# A minibinder on the surface of endoribonuclease YbeY

The surface of gammaproteobacterial YbeY covered by this binder ran from a partly charged helix, across neighbouring strands, to a loop rich in hydrophobic side chains. The 68-residue minibinder laid its sheet across that surface, with its own helix meeting the loop.

Target sequence: MNAPLVDRQVAIEAVDLPSQAELEAWVAAVLARHDVDPASELTVRLVDEAESRTLNRDYRGRDRPTNVLSFPFESPPGVELALLGDLVICHPVVVREAREQDKSPAAHYAHMVVHGTLHLLGYDHLEDDEAEAMEALEREILAGLGINDPYRADTRDATGPDTEDKRADA

Starting binder: NPPRKSAVVVITRLDAGGDPMYLAELRIEVDGRVFTAAYRKDTAAEAEARARDLAAYFGITEVEIIHR

Structure prediction before any mutation:
């Protein structure tokens, strides 16, 4: 009825990938905070480091894998297609970061999906005030999902998503 | 002033050491209103087809396709 349409694409062999239900719940939590169609569509593609690196290099200019890449579908004001875009999430990076931060993979995945979905909705964190607003919203959404604050007082940029979602020249 | 509409997709072939993949960057403009999208597909044909499907939402039947 009012669930997001998540196209879950698995391009990696692994056992602790987020389920369809988890992805739907995490995206729905983001959409519920916004004036958008709750049945909006997006793709979540789960990939290895090679694909992440290649996309990050050619889309962002960084020749290394990264935790999440966002590919937004941007409509002009007054035109809404209910299509958000694509998230490409690098499973090995997410698992490694979760381990480093003493989090479950599920908790770290939830953070990546919430963060990426906010980027698809047009949020940005290039300036300090934008970053603070986005982090506060992520914290609220994750708390509603029962997930601890990923941005505690001693948290640095290295503990959260640090990806650009599209090229500057888009 | 004549109506202005265009659809252009730039499709870049990416080689990750295995099967290629394609990054598509689409720009649609109708009377100064702009829609953009970036997406990944397994084949160039799929990337082209997606661009045409999206352009069709705006009544555009001819998409300029640029391969890199």
């Amino acid at each position: 009825m009012n669930a997001p349409l998540v196209d879950r694409q698995v391009a990696i062999e692994a056992v602790d990938l987020p389920s369809q239900a988890e992805l739907e719940a995490w995206v729905a939590a983001v959409l519920a905070r916004h004036d958008v169609d709750p049945a909006s569509e997006l793709t979540v593609r789960l990939v290895d480091e090679a694909e992440s690196r290649t996309l990050n290099r050619d889309y962002r200019g960084r020749d290394r894998p990264t935790n999440v890449l966002s590919f937004p579908f941007e409509s002009p004001p007054g035109v809404e297609l209910a299509l958000l875009g694509d998230l490409v999430i690098c499973h090995p990076v997410v698992v490694r970061e979760a381990r480093e931060q003493d989090k479950s993979p599920a908790a770290h995945y939830a953070h990546m999906v919430v963060h990426g979905t906010l980027h698809l909705l047009g949020y940005d964190h290039l300036e300090d005030d934008e970053a603070e607003a986005m982090e506060a919203l992520e914290r609220e959404i994750l708390a509603g999902l029962g997930i601890n604050d990923p941005y505690r007082a001693d948290t640095r940029d290295a503990t959260g998503p640090d990806t650009e979602d599209k090229r500057a020249d888009a | 002033n004549p109506p202005r509409k265009s659809a252009v997709v730039v499709i870049t072939r990416l080689d990750a050491g295995g099967d290629p993949m394609y990054l598509a960057e689409l720009r649609i403009e109708v009377d100064g209103r702009v829609f953009t999208a970036a997406y990944r597909k397994d084949t160039a044909a799929e990337a082209e087809a997606r661009a045409r499907d999206l352009a069709a939402y705006f009544g555009i039947t001819e998409v300029e396709i640029i391969h890199r």

All structures and outcomes described here are predictions from a structural model, plausible but unverified by experiment. Each round was made from, and compared with, the best design so far, called the reference. Edits were carried forward only when their variant became the reference.

## The third strand and its neighbours

Round 1 made V34→M in the binder's third strand, where valine only grazed target loop residues E74, S75 and P76. The sequence containing V34→M was predicted to bind far more loosely, and no reliable complex emerged. Such light contacts do not explain the loss, though a β-branched residue may have helped hold the strand in shape.

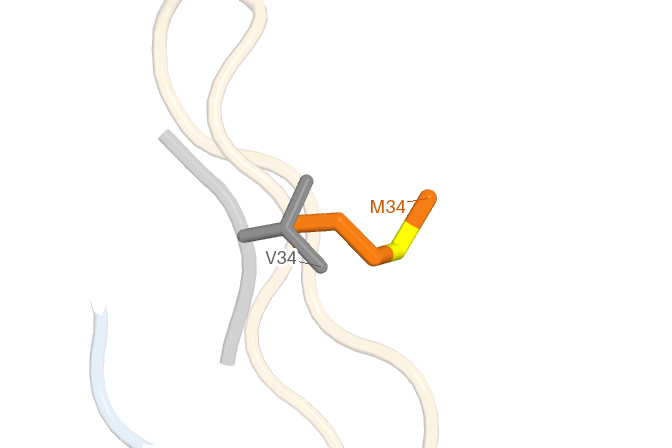
V34→M laid onto the reference pose, with the old side chain gray and the new one orange; target residues, blue in other close-ups, are too distant to be drawn. Here and below, any dashes link polar atoms that lie close in one sampled model; some don't hold up in repeat predictions, and the text doesn't count them.

Round 2 combined L23→A in the second strand with A37→G in the third. The leucine had rested against target Y59 and F71, and the alanine against target F73. The pair rendered the binder much less potent in predicted binding, with no dependable placement on the target. Both edits removed carbon from beside aromatic rings, and glycine may also have loosened the strand, but their shares could not be separated.

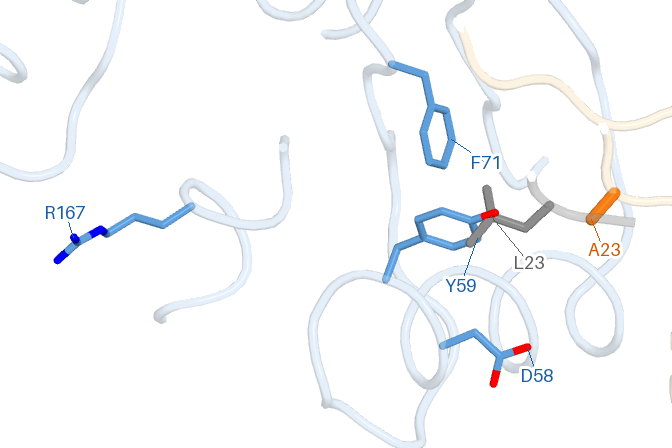
L23→A, with target D58, Y59, F71 and R167.

Round 3 tried F35→N, replacing a third-strand ring that lay among target F73, E74, S75 and L81. With this edit, the modelled binder appeared to bind far less tightly, and its position became uncertain. The starting interface probably could not afford to trade this nonpolar contact for a small polar amide.

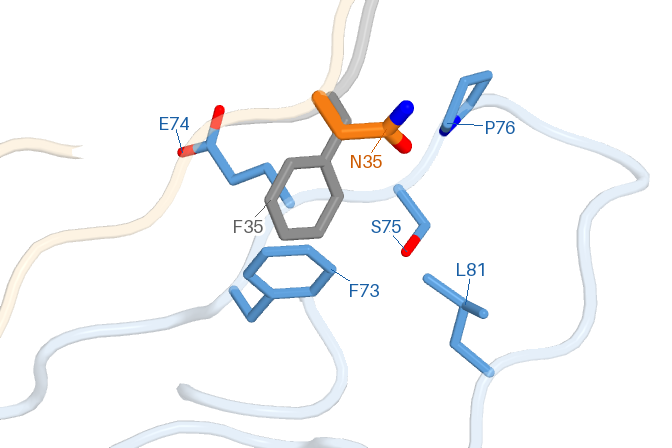
F35→N, with target F73, E74, S75, P76 and L81.

Round 4 changed the same ring by F35→R and added L14→T, at a first-strand leucine that touched T54 and D58 on the target helix. The thing to know about this pair is that it greatly weakened the predicted interaction. No trustworthy pose remained, perhaps because nonpolar contact was reduced on both sides of the interface at once.

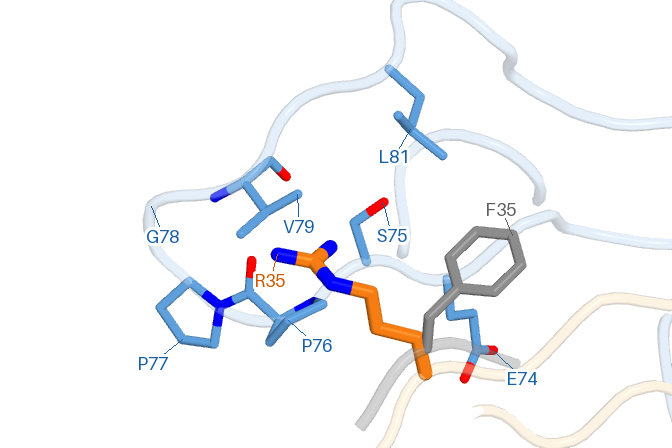
F35→R laid onto the reference pose, with target E74 through V79 and L81.

Round 5 combined G32→D, F35→R, T36→A and A38→S. Binder G32, in a loop, had no lasting contact, while F35 lay against the target loop, T36 shared a backbone hydrogen bond with target E74, and A38 touched target Y59. The sequence containing these edits was computed to bind much more loosely and could not be placed reliably. Losing the ring may again have mattered, although no edit was isolated.

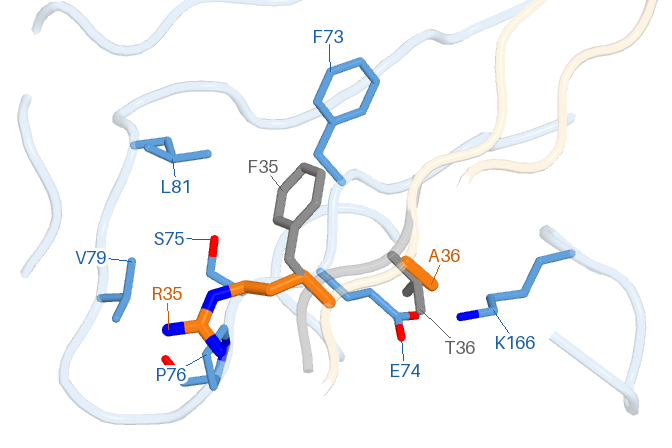
F35→R and T36→A laid onto the reference pose, with target residues including F73, E74, P76 and L81.

## The charged patch around the target helix

Round 6 made D19→R in the binder's second strand, where aspartate had no persistent partner. The edit rendered the binder more potent in predicted binding, and this variant became the reference.

The arginine formed a salt bridge with target D48. Elsewhere, binder D15 gained a backbone hydrogen bond to target T54, binder A16 met target E51, and binder D42 paired with target R45. Replacing a negative charge with a positive one near an acidic patch probably let this whole end of the sheet settle.

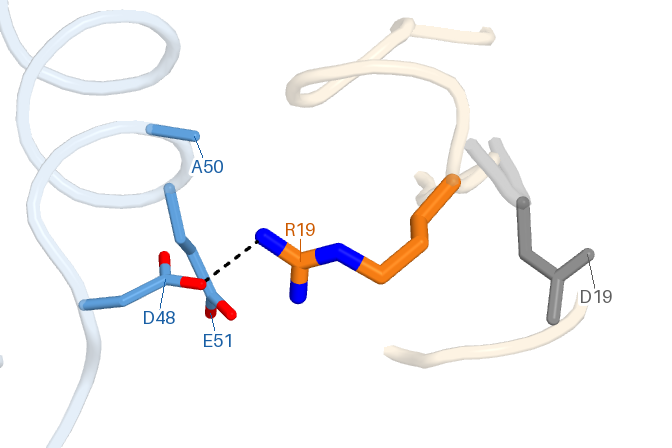
D19→R, with target D48, A50 and E51.

Round 7 paired F35→Y with R40→V. In the reference, binder F35 touched target F73, S75, P76, V79 and L81. Further along the strand, R40 lay against target L55 and bridged to E51, but also pressed against the target's like-charged R45. With these edits, the modelled binder appeared to bind more tightly, and both were carried forward.

Tyrosine kept the same loop partners, and valine touched target R45 and L55 without bringing a charge. Binder A16 reached target A50, while binder R19 took over the bridge to target E51, itself coming near R45. Relief of repulsion at position 40 is a plausible reason for the gain, though neither edit was tried alone.

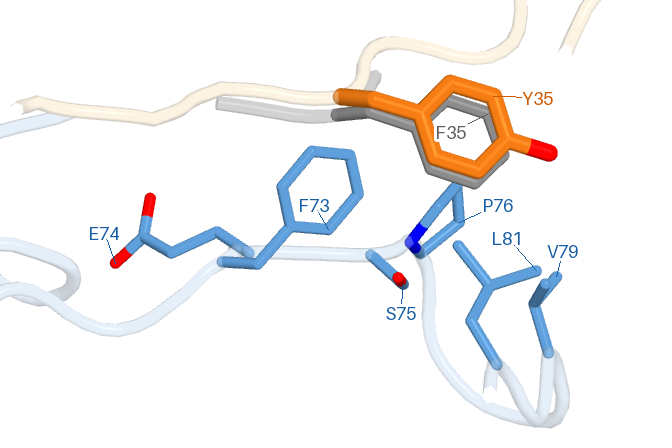
F35→Y, with target F73, E74, S75, P76, V79 and L81.

Round 8 introduced E25→W and D42→Y. The second-strand glutamate had no stable contact, whereas the loop aspartate formed the salt bridge with target R45. Together, the edits greatly weakened the predicted interaction. Tryptophan reached target Y59, and tyrosine lay against target A11 and R45, but the added aromatic contact may have been poor compensation for the lost charge pair.

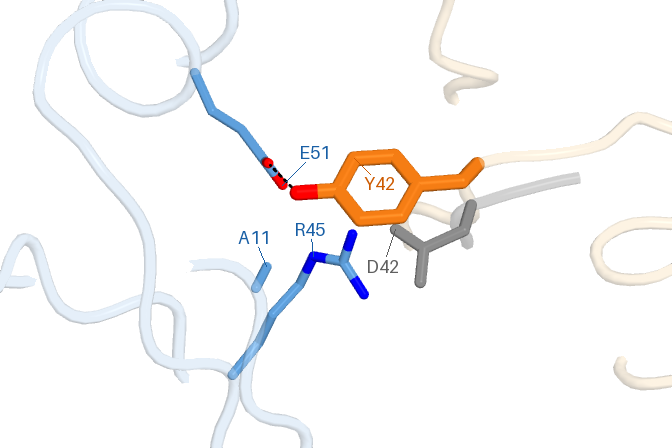
D42→Y, with target A11, R45 and E51.

Round 9 made V40→K at the valine beside target R45 and L55. The sequence containing it was predicted to bind far more loosely, with no convincing bound arrangement. Lysine presumably brought back the repulsion from R45. The earlier arginine had been accommodated, perhaps because its bridge to target E51 offset some of that cost.

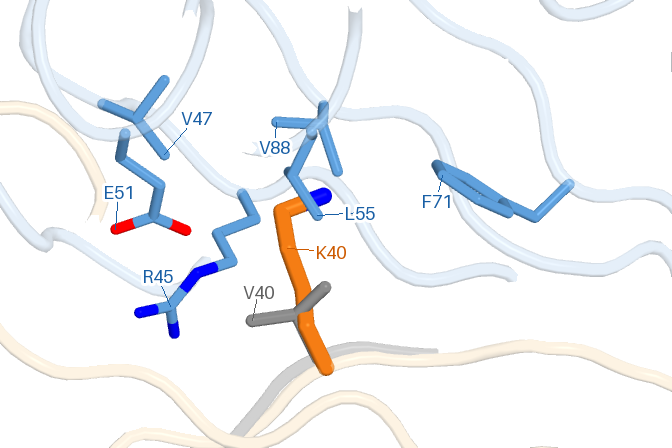
V40→K laid onto the reference pose, with target residues including R45, E51 and L55.

## The face and edge of the sheet

Round 10 combined M21→Y and T36→W. The second-strand methionine lay across E51, T54 and L55 of the target helix, and the threonine made the backbone bond to target E74. The pair rendered the binder less potent in predicted binding.

Tyrosine retained only target E51, and tryptophan found no steady partner. Binder R19 and E25 gained hydrogen bonds to target A11 and Y59, but the backbone bonds to target E74 and T54 disappeared, as did the contacts of binder R33 with target P76 and binder Y35 with target F73. The bulky rings seem to have shifted the sheet.

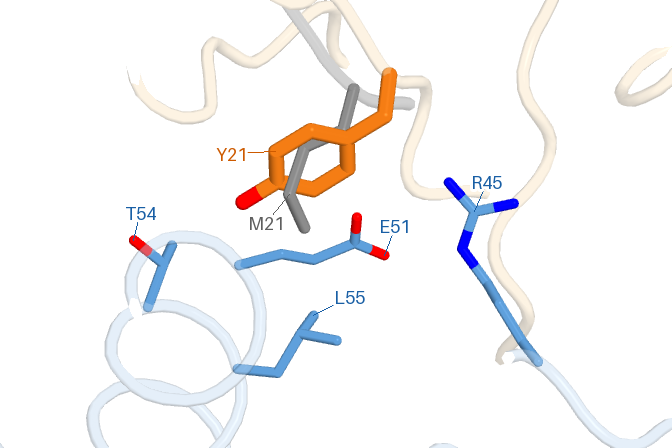
M21→Y, with target R45, E51, T54 and L55.

Round 11 made D15→E, A38→S, L54→I and Y57→R. On the binder's sheet, D15 had its backbone bond to target T54, and A38 now touched target F71. On its helix, L54 brushed target F73 and L83, and Y57 rested on target L81 and L83. With these edits, the modelled binder appeared to bind about as tightly, so the reference stayed.

Glutamate kept the backbone bond, serine kept target F71 and added a hydrogen bond to K166, and isoleucine met target L83. Arginine exchanged the tyrosine's leucine contacts for a salt bridge with target E41, possibly an even trade.

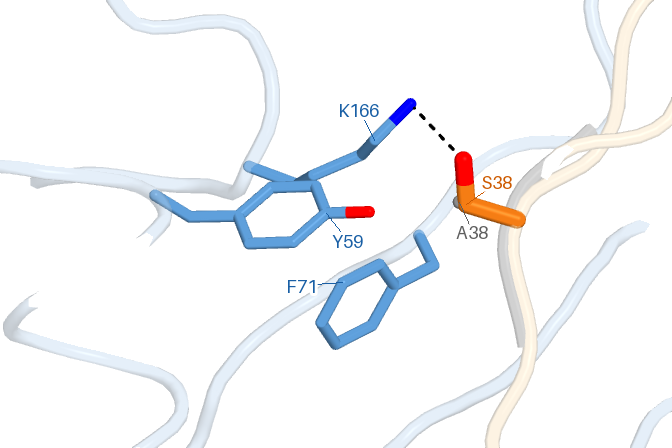
A38→S, with target Y59, F71 and K166.

Round 12 combined G17→S, M21→F, V40→Y and D42→E. The loop glycine had skimmed target A50, the methionine lay on the target helix, the valine touched target R45 and L55, and the aspartate paired with R45. The main point about this set is that it sharply weakened the computed interaction. No reliable pose was available to inspect, but two new rings directed toward target L55 may have crowded the interface.

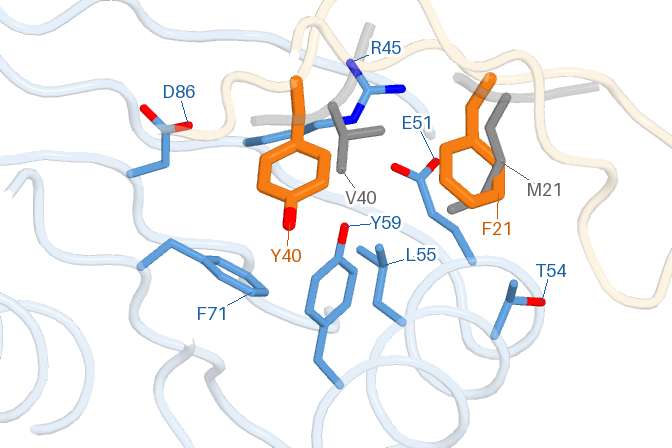
V40→Y and M21→F, with target residues including R45, E51, T54 and L55.

## The target loop and the adjoining aromatic patch

Round 13 made Y35→R, T36→W, A38→S and F58→Y. Binder Y35 lay along the target loop, T36 bonded to the backbone of target E74, A38 touched target F71, and the helix residue F58 met target F73 and L81. The sequence containing these edits was predicted to bind more loosely.

Arginine formed a salt bridge with target E74, serine touched target Y59 and F71, and the new tyrosine met target F73 and P76 while bonding to the E74 backbone. Tryptophan merely brushed target P72. As in round 10, the backbone bond at position 36 was lost, which suggests, without proving, that tryptophan disturbed the strand's pairing.

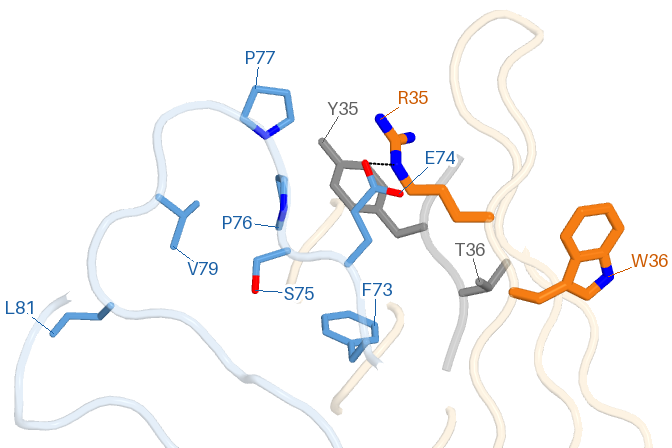
Y35→R and T36→W, with target F73 through P77, V79 and L81.

Round 14 combined L14→V, R33→E, Y35→R and Y57→R. The old residues had touched, respectively, target T54, P76, the broad face of the loop, and L81 with L83. The set rendered the binder neither clearly more nor less potent in predicted binding, and was not kept.

Valine scarcely reached target T54, and binder D15 lost its bond there, while binder L23 and E25 gained contacts with target L55 and Y59. The new glutamate stayed on target P76, binder R35 held target F73 and P76, and binder R57 bridged to target E41. Unlike in rounds 4 and 5, arginine at 35 was tolerated, perhaps because the charged patch now anchored the binder better, although the accompanying edits also differed.

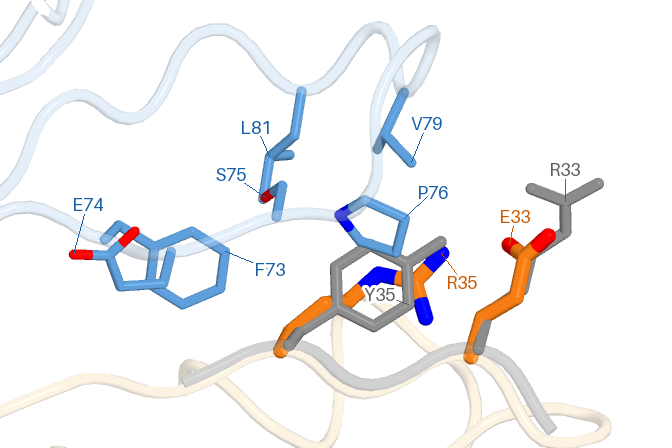
Y35→R and R33→E, with target F73 through P76, V79 and L81.

Round 15 isolated A38→S, at the alanine touching target F71. With it, the modelled binder appeared to bind about as tightly, and alanine stayed in the reference. Serine lay against target Y59 and hydrogen-bonded to it, but that bond probably just repaid the cost of taking a hydroxyl out of water.

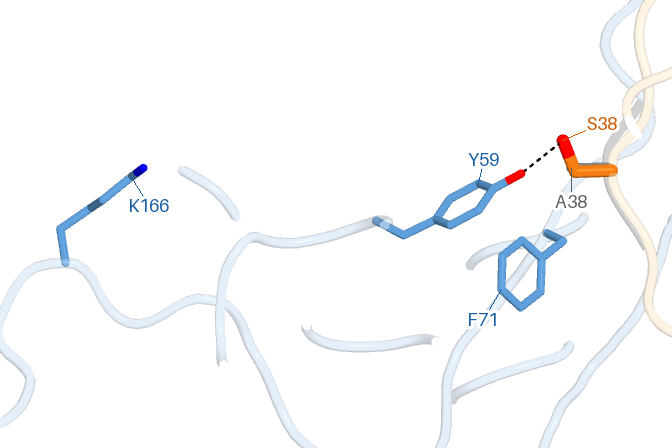
A38→S, with target Y59, F71 and K166.

Round 16 made M21→I, L23→F, Y35→F and T36→S. Binder M21 spanned target E51, T54 and L55, whereas L23 by now only grazed target L55. Binder Y35 covered the target loop, and T36 held the backbone bond to target E74. What mattered about this set was that it strengthened the predicted interaction, and all four edits entered the reference.

Binder F23 reached target L55, Y59 and F71, while isoleucine kept target E51 and L55. Binder F35 and S36 preserved their predecessors' contacts, and A16 lost its touch on target A50. Filling the aromatic patch from position 23 is the most evident explanation, but the gain belongs to the set.

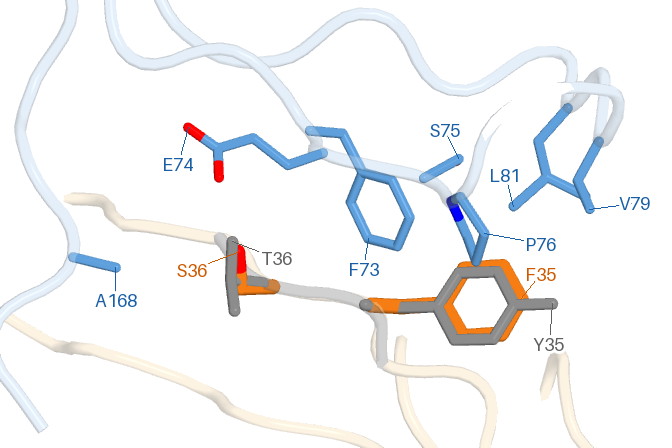
Y35→F and T36→S, with target residues including F73, E74, P76 and L81.

Round 17 paired F35→R with Y57→R, replacing the rings that covered the target loop and its leucines L81 and L83. The sequence containing both was predicted to bind with essentially unchanged tightness, and the reference stood. Binder R35 kept target F73 and P76, binder R57 again paired with target E41, and binder R33 gained a hydrogen bond to the backbone of target P77. These polar contacts may have balanced the lost packing.

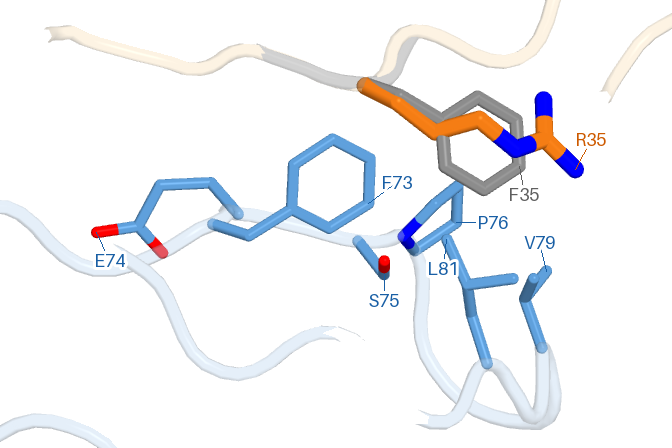
F35→R, with target F73 through P76, V79 and L81.

Round 18 made F35→A, removing the ring that touched target F73, S75, P76, V79 and L81. The edit left the binder about equally potent in predicted binding, and was not carried forward. Alanine only skimmed target F73 through P76, so the contacts do not explain the tolerance. Set against round 3, it suggests that improvements elsewhere had made the ring dispensable, though asparagine may also have carried a penalty of its own.

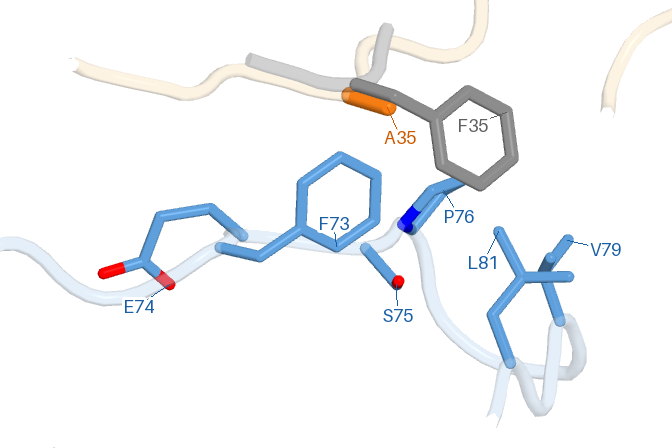
F35→A, with target F73 through P76, V79 and L81.

## The whole interface

The best design was the one from round 16, predicted to bind far better than the start. It carried D19→R, M21→I, L23→F, T36→S and R40→V, with position 35 back at phenylalanine.

Final binder: NPPRKSAVVVITRLDAGGRPIYFAELRIEVDGRVFSAAYVKDTAAEAEARARDLAAYFGITEVEIIHR

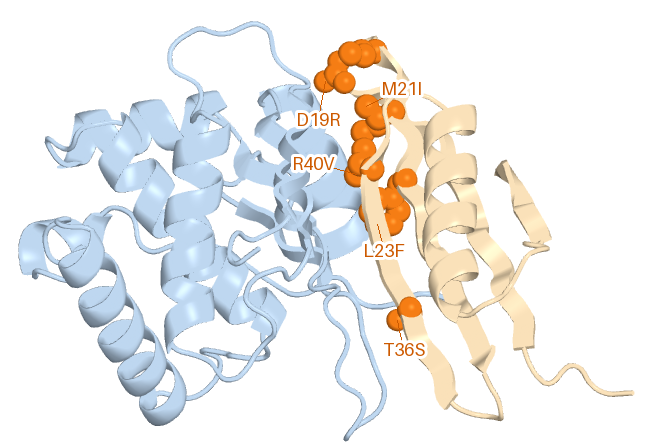
The final complex, with the target pale blue, the binder pale orange and the side chains that differ from the start as orange spheres.

At YbeY's charged patch, the predictions favored arginine at binder position 19 to meet target D48 and E51, the only gain traced to a single edit. Beside target R45, they favored a compact, uncharged residue at 40 and an aspartate at 42. In the middle of the sheet, the preferred combination was an aliphatic side chain at 21 and phenylalanine at 23, covering target L55, Y59 and F71.

Along the third strand, they favored valine at 34, serine or threonine at 36 with the backbone paired to target E74, and alanine at 37, with either alanine or serine at 38. Rings at binder positions 35, 57 and 58 covered the target loop, although in the improved designs 35 tolerated alanine or arginine, and 57 tolerated an arginine that reached target E41.

The clearest things to avoid were methionine at 34, lysine at 40 and, at least in the starting design, asparagine at 35. On the less certain evidence of combined edits, the predictions also disfavored rings at 21, 36, 40 or 42, tryptophan at 25, and trimming 23 and 37 together.